# Shaping a nanobody against a BMC domain protein

Target, a BMC circularly permuted domain-containing protein from Bacillota: MDCRIIKSPGENTLAILNRRKGSKEELGTPDAVGLVQGKLIEMICATDVAEKAVGVTIEDIRGSCPQNMILLAIFGDTASVTAAIEEIKRREKNGQW

Starting nanobody (VHH): EVQLVESGGGLVQPGRSLTLSCAASGFTVSSYDVGWYRQAPGKQRELVAAIKKKYPMYIDSVRGRFTISRDNAKNSIYLQMNSLRPEDTALYYCARYDSNGGGYSSKHYWGQGTQVTVSS

Backbone model:
Amino acid sequence: MDCRIIKSPGENTLAILNRRKGSKEELGTPDAVGLVQGKLIEMICATDVAEKAVGVTIEDIRGSCPQNMILLAIFGDTASVTAAIEEIKRREKNGQW
Amino acid sequence: EVQLVESGGGLVQPGRSLTLSCAASGFTVSSYDVGWYRQAPGKQRELVAAIKKKYPMYIDSVRGRFTISRDNAKNSIYLQMNSLRPEDTALYYCARYDSNGGGYSSKHYWGQGTQVTVSS
């Protein structure tokens, strides 16, 4: 499973994410964006972990080829996004979702 | 106006305890998710502990040593820190999350922080 954090995302980065996210609410200006991608079962588990995290808002990011993968975006302040990503990584490593 | 004021920081020896307090005004602490963050010099701010709804949660490095709580009568949030270590040295911030906005705002309400220094 691939996890990335964008700190201080640029205008065009946020515009791309805003156009492709599942909800129509505007993103505002988050301090960081966590991105998670993997197999569908991994993504459903990671989504549940991120939903239970504090200080973040999550979105499914749509693509044109939605085979067996989704992209999860996690928005918020840098510390909260980092904590959510670290918890996802920890649960993957331990095999304990 | 939403305000969070931290107190209780100080210089302590390793293995000792401190209790941090956060006096909240402009909102009811029981109505929001709340948390404690810390920032060590040259490091990024990191989550330490939070209460989501009524359930406390902790990062691994403090689990079993720190306890987050809130006192609705005093409209305050606490962090009990036991068995302090040098790596706990940081500026500690109280935070309120925007649990009612429904948006993607990174805006939380922060205090100015209280310094905790754990040193021999």

The site combines a target loop around Val54, a helix carrying Ala79, Ala83, Glu87 and Arg90, and a stretch from Glu25 to Asp31 near Thr57, Phe75 and Asp77. Initially, binder Leu47, Ala50, Lys52 and Tyr97 gather around target Val54, while the CDR3 loop reaches toward target Leu27 and Asp77.

All structures and effects come from computational prediction, and none has been confirmed by experiment. Numbering is sequential along each chain. Every mutation is in the binder, and each mutant is built on and compared with the best design so far.

## CDR3 and the Val54 patch

What happens on changing tyrosine 104 to glutamate and histidine 108 to glutamine? Predicted binding is weaker. Tyr104 hydrogen-bonds to target Ser23 and Glu59 and lies against Leu27 and Phe75, while His108 bonds to target Asp77. The mutant cannot be placed reliably. Glutamate may be repelled by this acidic surface, but neither mutation is isolated.

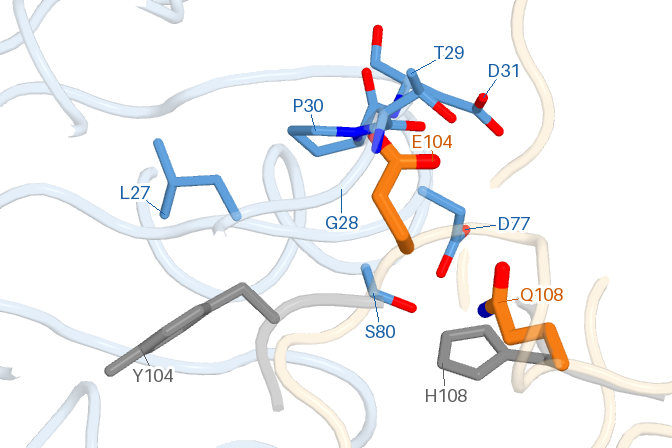
Tyrosine 104 to glutamate and histidine 108 to glutamine, overlaid on the earlier pose, with old side chains gray, new ones orange and target residues, including Leu27 and Asp77, blue. These views use one predicted model apiece and draw its polar contacts as dashes; only those that persist from model to model count as bonds in the text.

How does alanine 50 to aspartate fare? It is predicted to impair binding. Alanine's methyl group rests on target Val54. The new pose is uncertain, but burying a charge against valine is a plausible cost.

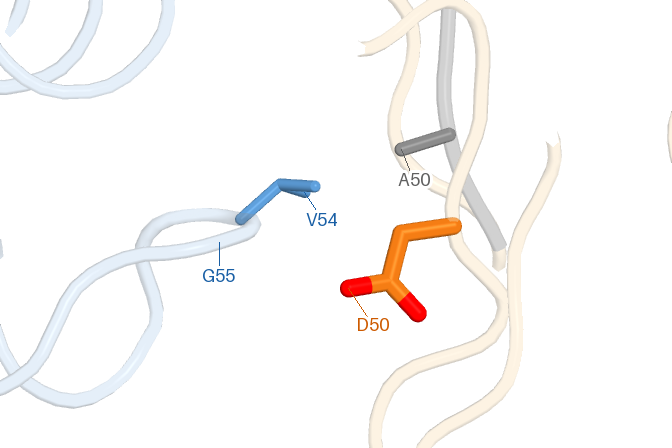
Alanine 50 to aspartate beside target Val54 and Gly55.

What about histidine 108 to tyrosine? Predicted affinity is essentially unchanged, so the starting design stays. Histidine hydrogen-bonds to target Asp77. Tyrosine can also donate a hydrogen bond, but the mutant's placement is too uncertain to show whether it does.

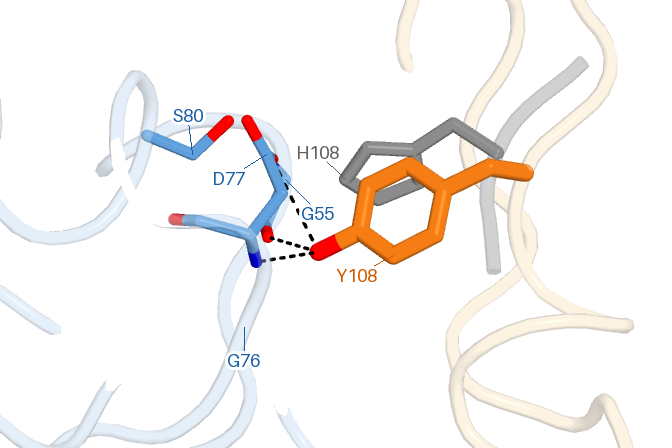
Histidine 108 to tyrosine near target Asp77 and Ser80.

What follows from proline 56 to isoleucine with serine 105 to asparagine? The pair is predicted to improve binding and is carried forward. Ser105 only grazes target Leu27, whereas the longer Asn105 hydrogen-bonds to the backbone of target Thr29. Position 56 has no consistent contact either way, though neighbouring binder Tyr55 now meets target Lys52. Either mutation could be responsible.

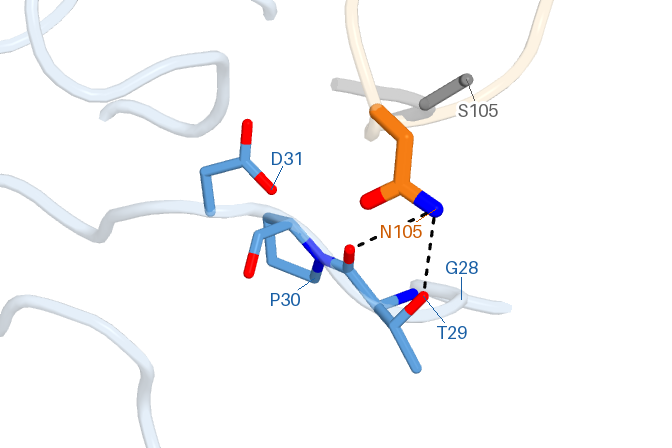
Serine 105 to asparagine beside target Gly28 through Asp31.

How do isoleucine 51 to tryptophan and tyrosine 97 to histidine fare together? Predicted binding is about the same, and neither is kept. Position 51 still only skims target Val54, and histidine preserves tyrosine's contacts with target Val54 and Gly55. A salt bridge from binder Asp60 to target Arg90 disappears without evident cost.

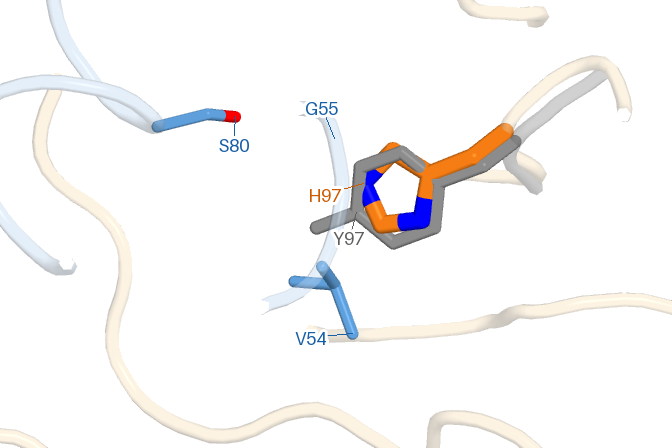
Tyrosine 97 to histidine near target Val54, Gly55 and Ser80.

## CDR3 along the target's loops

What do tyrosine 104 to phenylalanine and histidine 108 to serine do? They are predicted to destabilize the complex. Lacking the hydroxyl, Phe104 loses the bonds to target Ser23 and Glu59 and touches only Phe75. Ser108 gives up target Asp77, and binder Asn105 loses its bond to target Thr29. These losses may add up, but their shares cannot be separated.

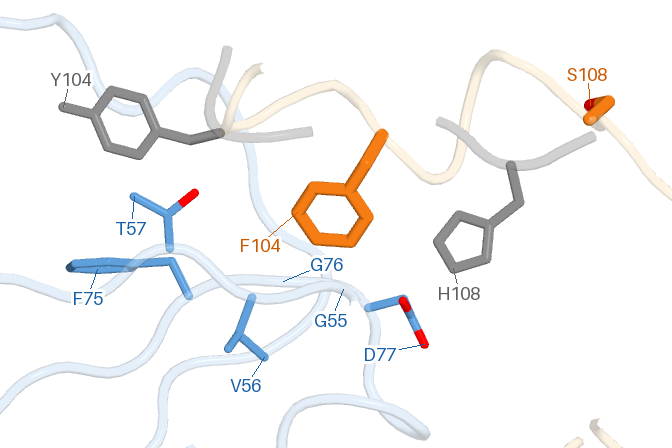
Tyrosine 104 to phenylalanine and histidine 108 to serine near target Phe75 and Asp77, with the old binder overlaid on the new pose.

Does serine 99 to valine make a difference? Predicted affinity holds steady, and serine stays. Neither side chain consistently reaches the target in this design, which probably explains the indifference.

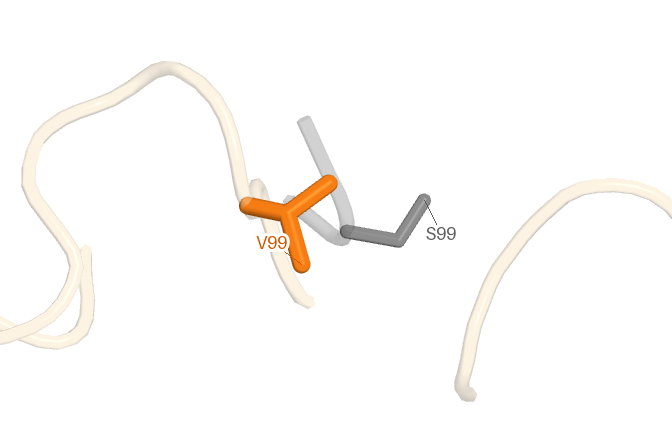
Serine 99 to valine, with no target residue close enough to draw.

What comes of tyrosine 97 to isoleucine with serine 106 to alanine? Predicted affinity is higher, and both join the best design so far. Ile97 offers target Val54 a nonpolar partner. Ala106 settles against target Gly55, whereas serine merely brushes Gly76 and Asp77. Binder Tyr104 and Asn105 also gain bonds to the backbone of target Gly76 and Asp31, respectively, although binder Gln44 loses its bond to target Lys7. The smaller side chains may let CDR3 sit more snugly.

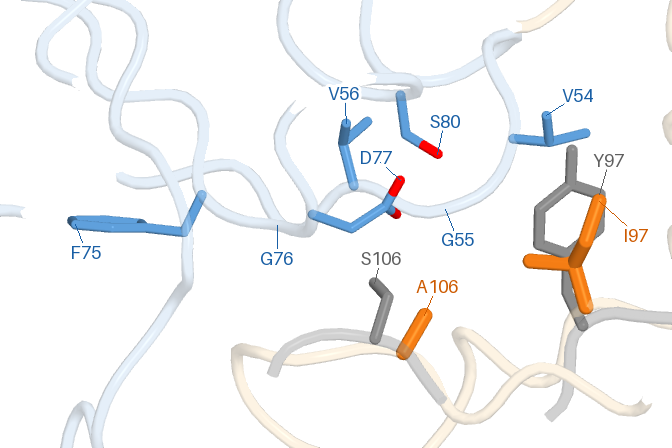
Tyrosine 97 to isoleucine and serine 106 to alanine near target Val54, Gly55 and Gly76.

## Contacts from target Glu51 to Thr57

What is the effect of lysine 52 to threonine with asparagine 105 to glutamine? Together they are predicted to diminish binding. Binder Lys52 hydrogen-bonds to the backbone of target Glu51 and Ala53, while the shorter threonine retains only the Val54 contact. Gln105 bonds to target Asp31 but lets go of Thr29, and binder Tyr37 loses its bond to target Ser80. Lysine's lost reach is one possible cause.

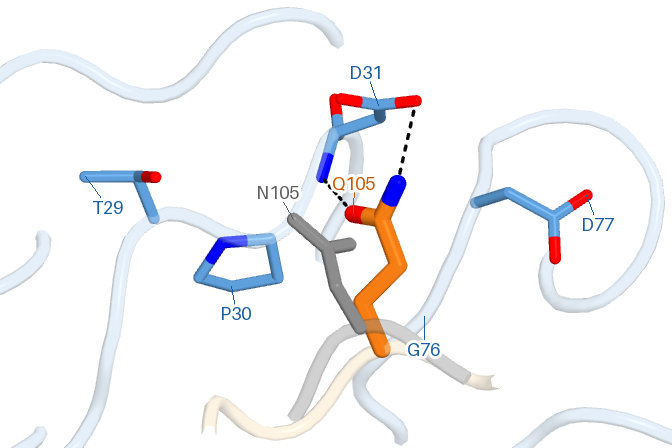
Asparagine 105 to glutamine near target Thr29, Asp31 and Asp77.

What if the mutation is glycine 103 to leucine? Predicted binding is much weaker. Glycine's backbone hydrogen-bonds to target Thr57. Leucine trades that bond for contact with target Leu27, and binder Tyr104 loses target Ser23, Glu26 and Leu27. The loop probably needs glycine's small size or backbone freedom here.

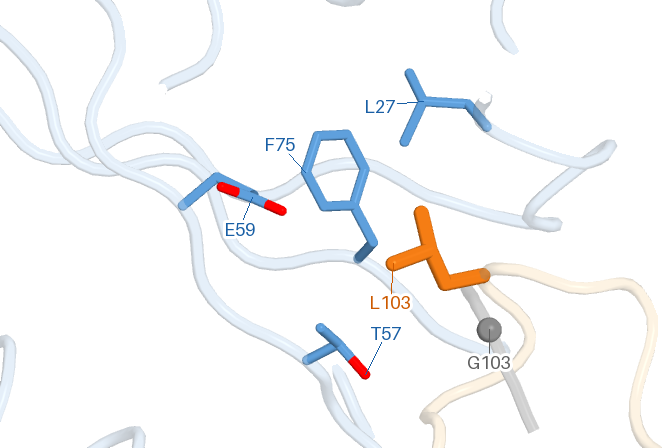
Glycine 103 to leucine among target Leu27, Thr57, Glu59 and Phe75.

How does a mutant with aspartate 33 to glycine and lysine 52 to glutamine perform? Its predicted affinity is far lower. Glycine removes a contact with target Val54, and binder Leu47 loses that contact too. Glutamine still touches the valine but lacks lysine's bonds to the target backbone. Uncovering the valine and losing those bonds may both contribute.

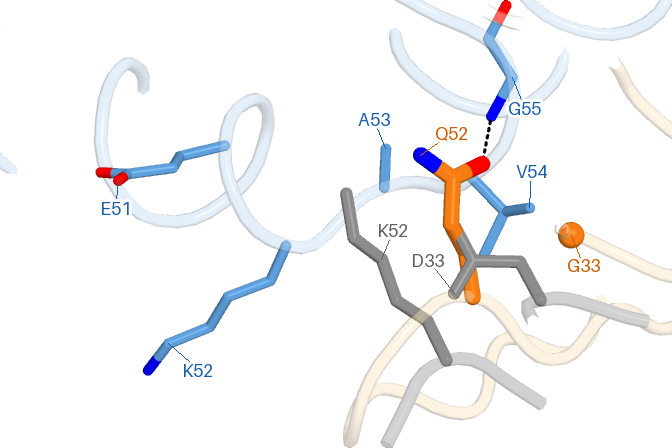
Aspartate 33 to glycine and lysine 52 to glutamine beside target Glu51 through Gly55.

## The CDR3 tip and the CDR2 flank

What does tyrosine 104 to arginine bring? Predicted binding barely moves, so tyrosine stays. Its broad network, including hydrogen bonds to target Lys21, Ser23 and Glu59, gives way to a salt bridge with target Asp31 and a backbone bond with Thr29. The new contacts appear to compensate for the old.

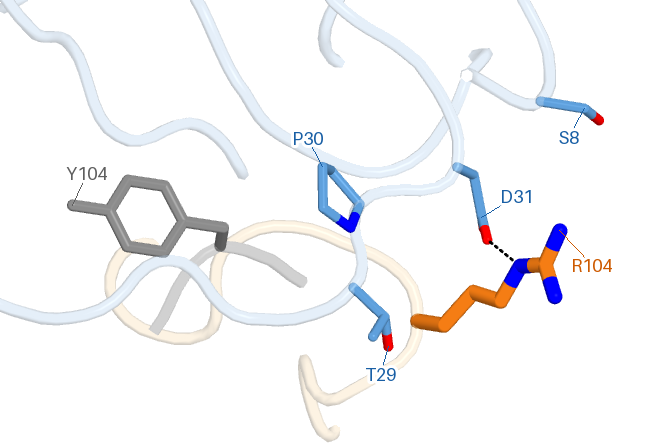
Tyrosine 104 to arginine near target Thr29 and Asp31, with the old binder overlaid on the new pose.

And asparagine 105 to leucine? The complex is predicted to be about as stable, and the mutation is not kept. Leucine only brushes target Thr29, giving up asparagine's bonds to the Thr29 and Asp31 backbone. New contacts, binder Gln44 with target Lys7 and binder Met57 with target Ala53, may offset this, or those bonds may be worth little.

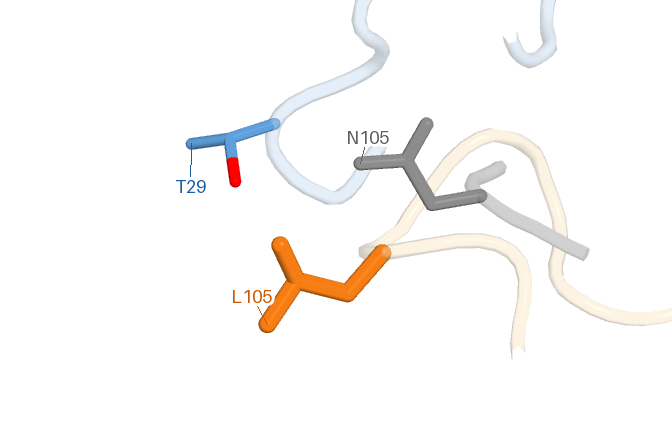
Asparagine 105 to leucine near target Thr29, with the old binder overlaid on the new pose.

What results from alanine 50 to tryptophan with methionine 57 to lysine? The pair is predicted to impair binding severely. Ala50 sits against target Val54, and Met57 against target Ala83 and Glu87. No dependable pose emerges for the mutant. Tryptophan may be too bulky for alanine's space, though lysine could also contribute.

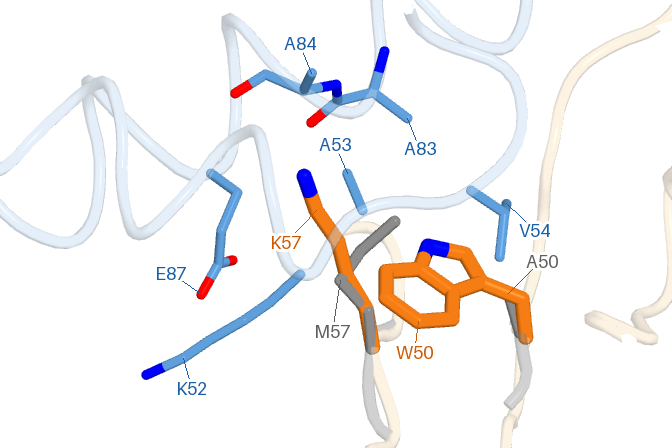
Alanine 50 to tryptophan and methionine 57 to lysine, overlaid on the earlier pose near target Val54, Ala83 and Glu87.

How does tyrosine 104 to histidine compare? It is predicted to boost binding and is carried forward. Histidine rests only on target Gly28, abandoning tyrosine's hydrogen bonds and its contacts with target Leu27, Thr57 and Phe75. The contacts do not explain this gain.

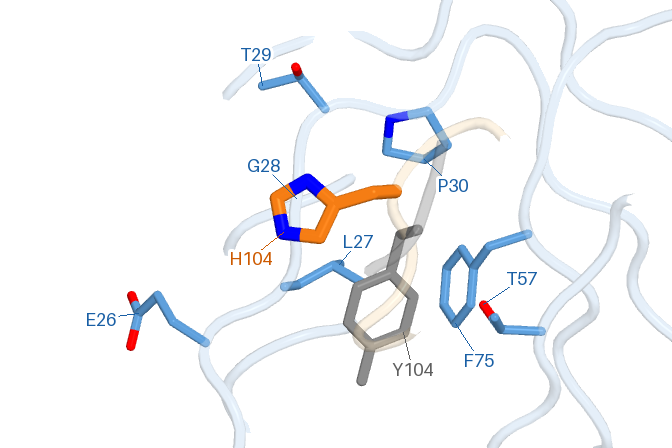
Tyrosine 104 to histidine near target Leu27, Gly28 and Phe75.

What does serine 99 to valine do on this background? Predicted affinity is lower. Serine now lies at the edge of target Val56 and Thr57, and valine presses against both and Gly55. Binder His108 gains a bond to target Asp77, but binder Gly103 and Asn105 lose theirs to target Thr57 and Asp31, respectively. Bulk that was harmless away from the target now seems to displace the loop.

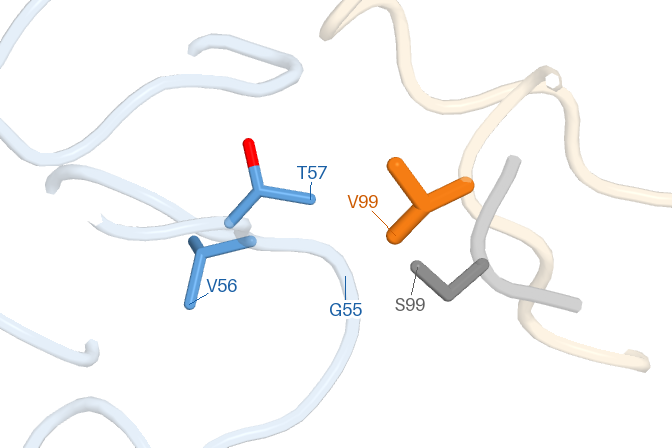
Serine 99 to valine beside target Gly55, Val56 and Thr57.

What happens with tyrosine 55 to histidine and histidine 104 to tyrosine? This mutant is predicted to destabilize the complex. His55 keeps the contact with target Lys52, and Tyr104 recovers much of its former network, including target Ser23 and Glu59. The result fits the earlier preference for His104, although position 55 may play a part.

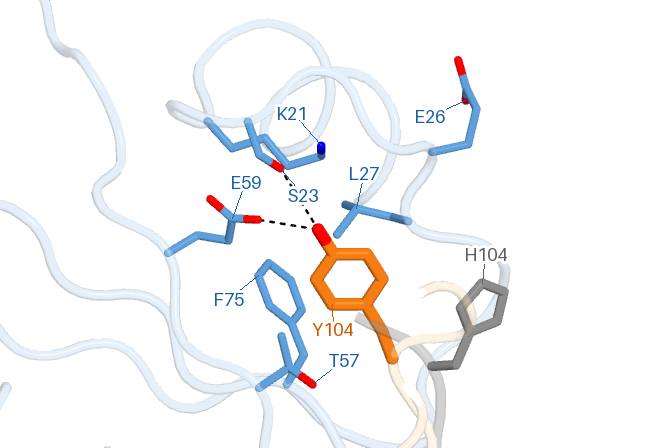
Histidine 104 to tyrosine near target Ser23, Leu27, Glu59 and Phe75.

What about tyrosine 55 to aspartate with methionine 57 to arginine? Predicted binding is far weaker. Tyr55 lies against target Lys52 and Met57 against target Glu87, so the new charges look complementary, yet the mutant has no trustworthy pose. Packing against those long side chains may matter more than pairing their charges.

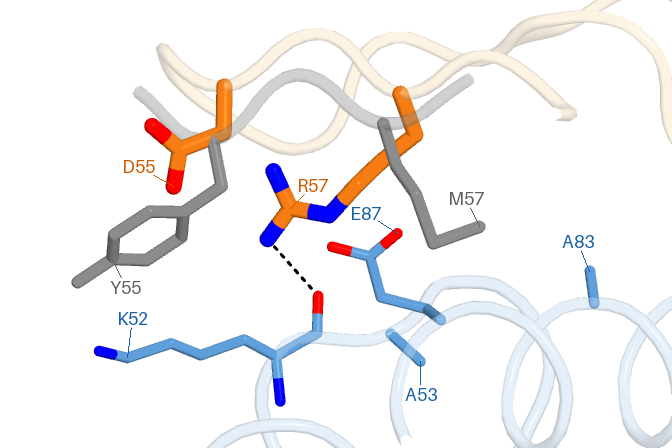
Tyrosine 55 to aspartate and methionine 57 to arginine near target Lys52 and Glu87.

## The whole interface

The overall best design combines proline 56 to isoleucine, tyrosine 97 to isoleucine, tyrosine 104 to histidine, serine 105 to asparagine and serine 106 to alanine. Its predicted binding is much stronger than the starting design's, and its interface is modelled with moderate confidence.

Final nanobody: EVQLVESGGGLVQPGRSLTLSCAASGFTVSSYDVGWYRQAPGKQRELVAAIKKKYIMYIDSVRGRFTISRDNAKNSIYLQMNSLRPEDTALYYCARIDSNGGGHNAKHYWGQGTQVTVSS

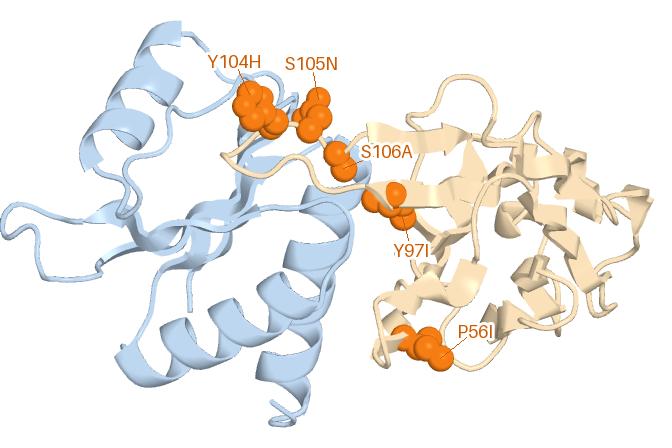
The final complex, with the target pale blue, the binder pale orange and side chains that differ from the start as orange spheres.

The predictions favor close packing around target Val54, supplied by binder Asp33, Leu47, Ala50, Lys52 and Ile97. In the binder's CDR2, they favor a small nonpolar residue at 50, a lysine at 52 that reaches the target backbone, and uncharged packing residues at 55 and 57, though the evidence for 52, 55 and 57 comes from paired mutations.

In CDR3, they favor Ile97 together with Ala106, a small serine at 99, glycine at 103 and histidine at 104. Asparagine at 105 suits the target backbone near Asp31, but leucine does about as well where tested.

They argue against aspartate or great bulk at binder position 50, larger side chains at 99 and 103 in the final loop, and swapping the packing residues at 55 and 57 together for charged ones. They also caution against choosing a residue simply because it makes more contacts.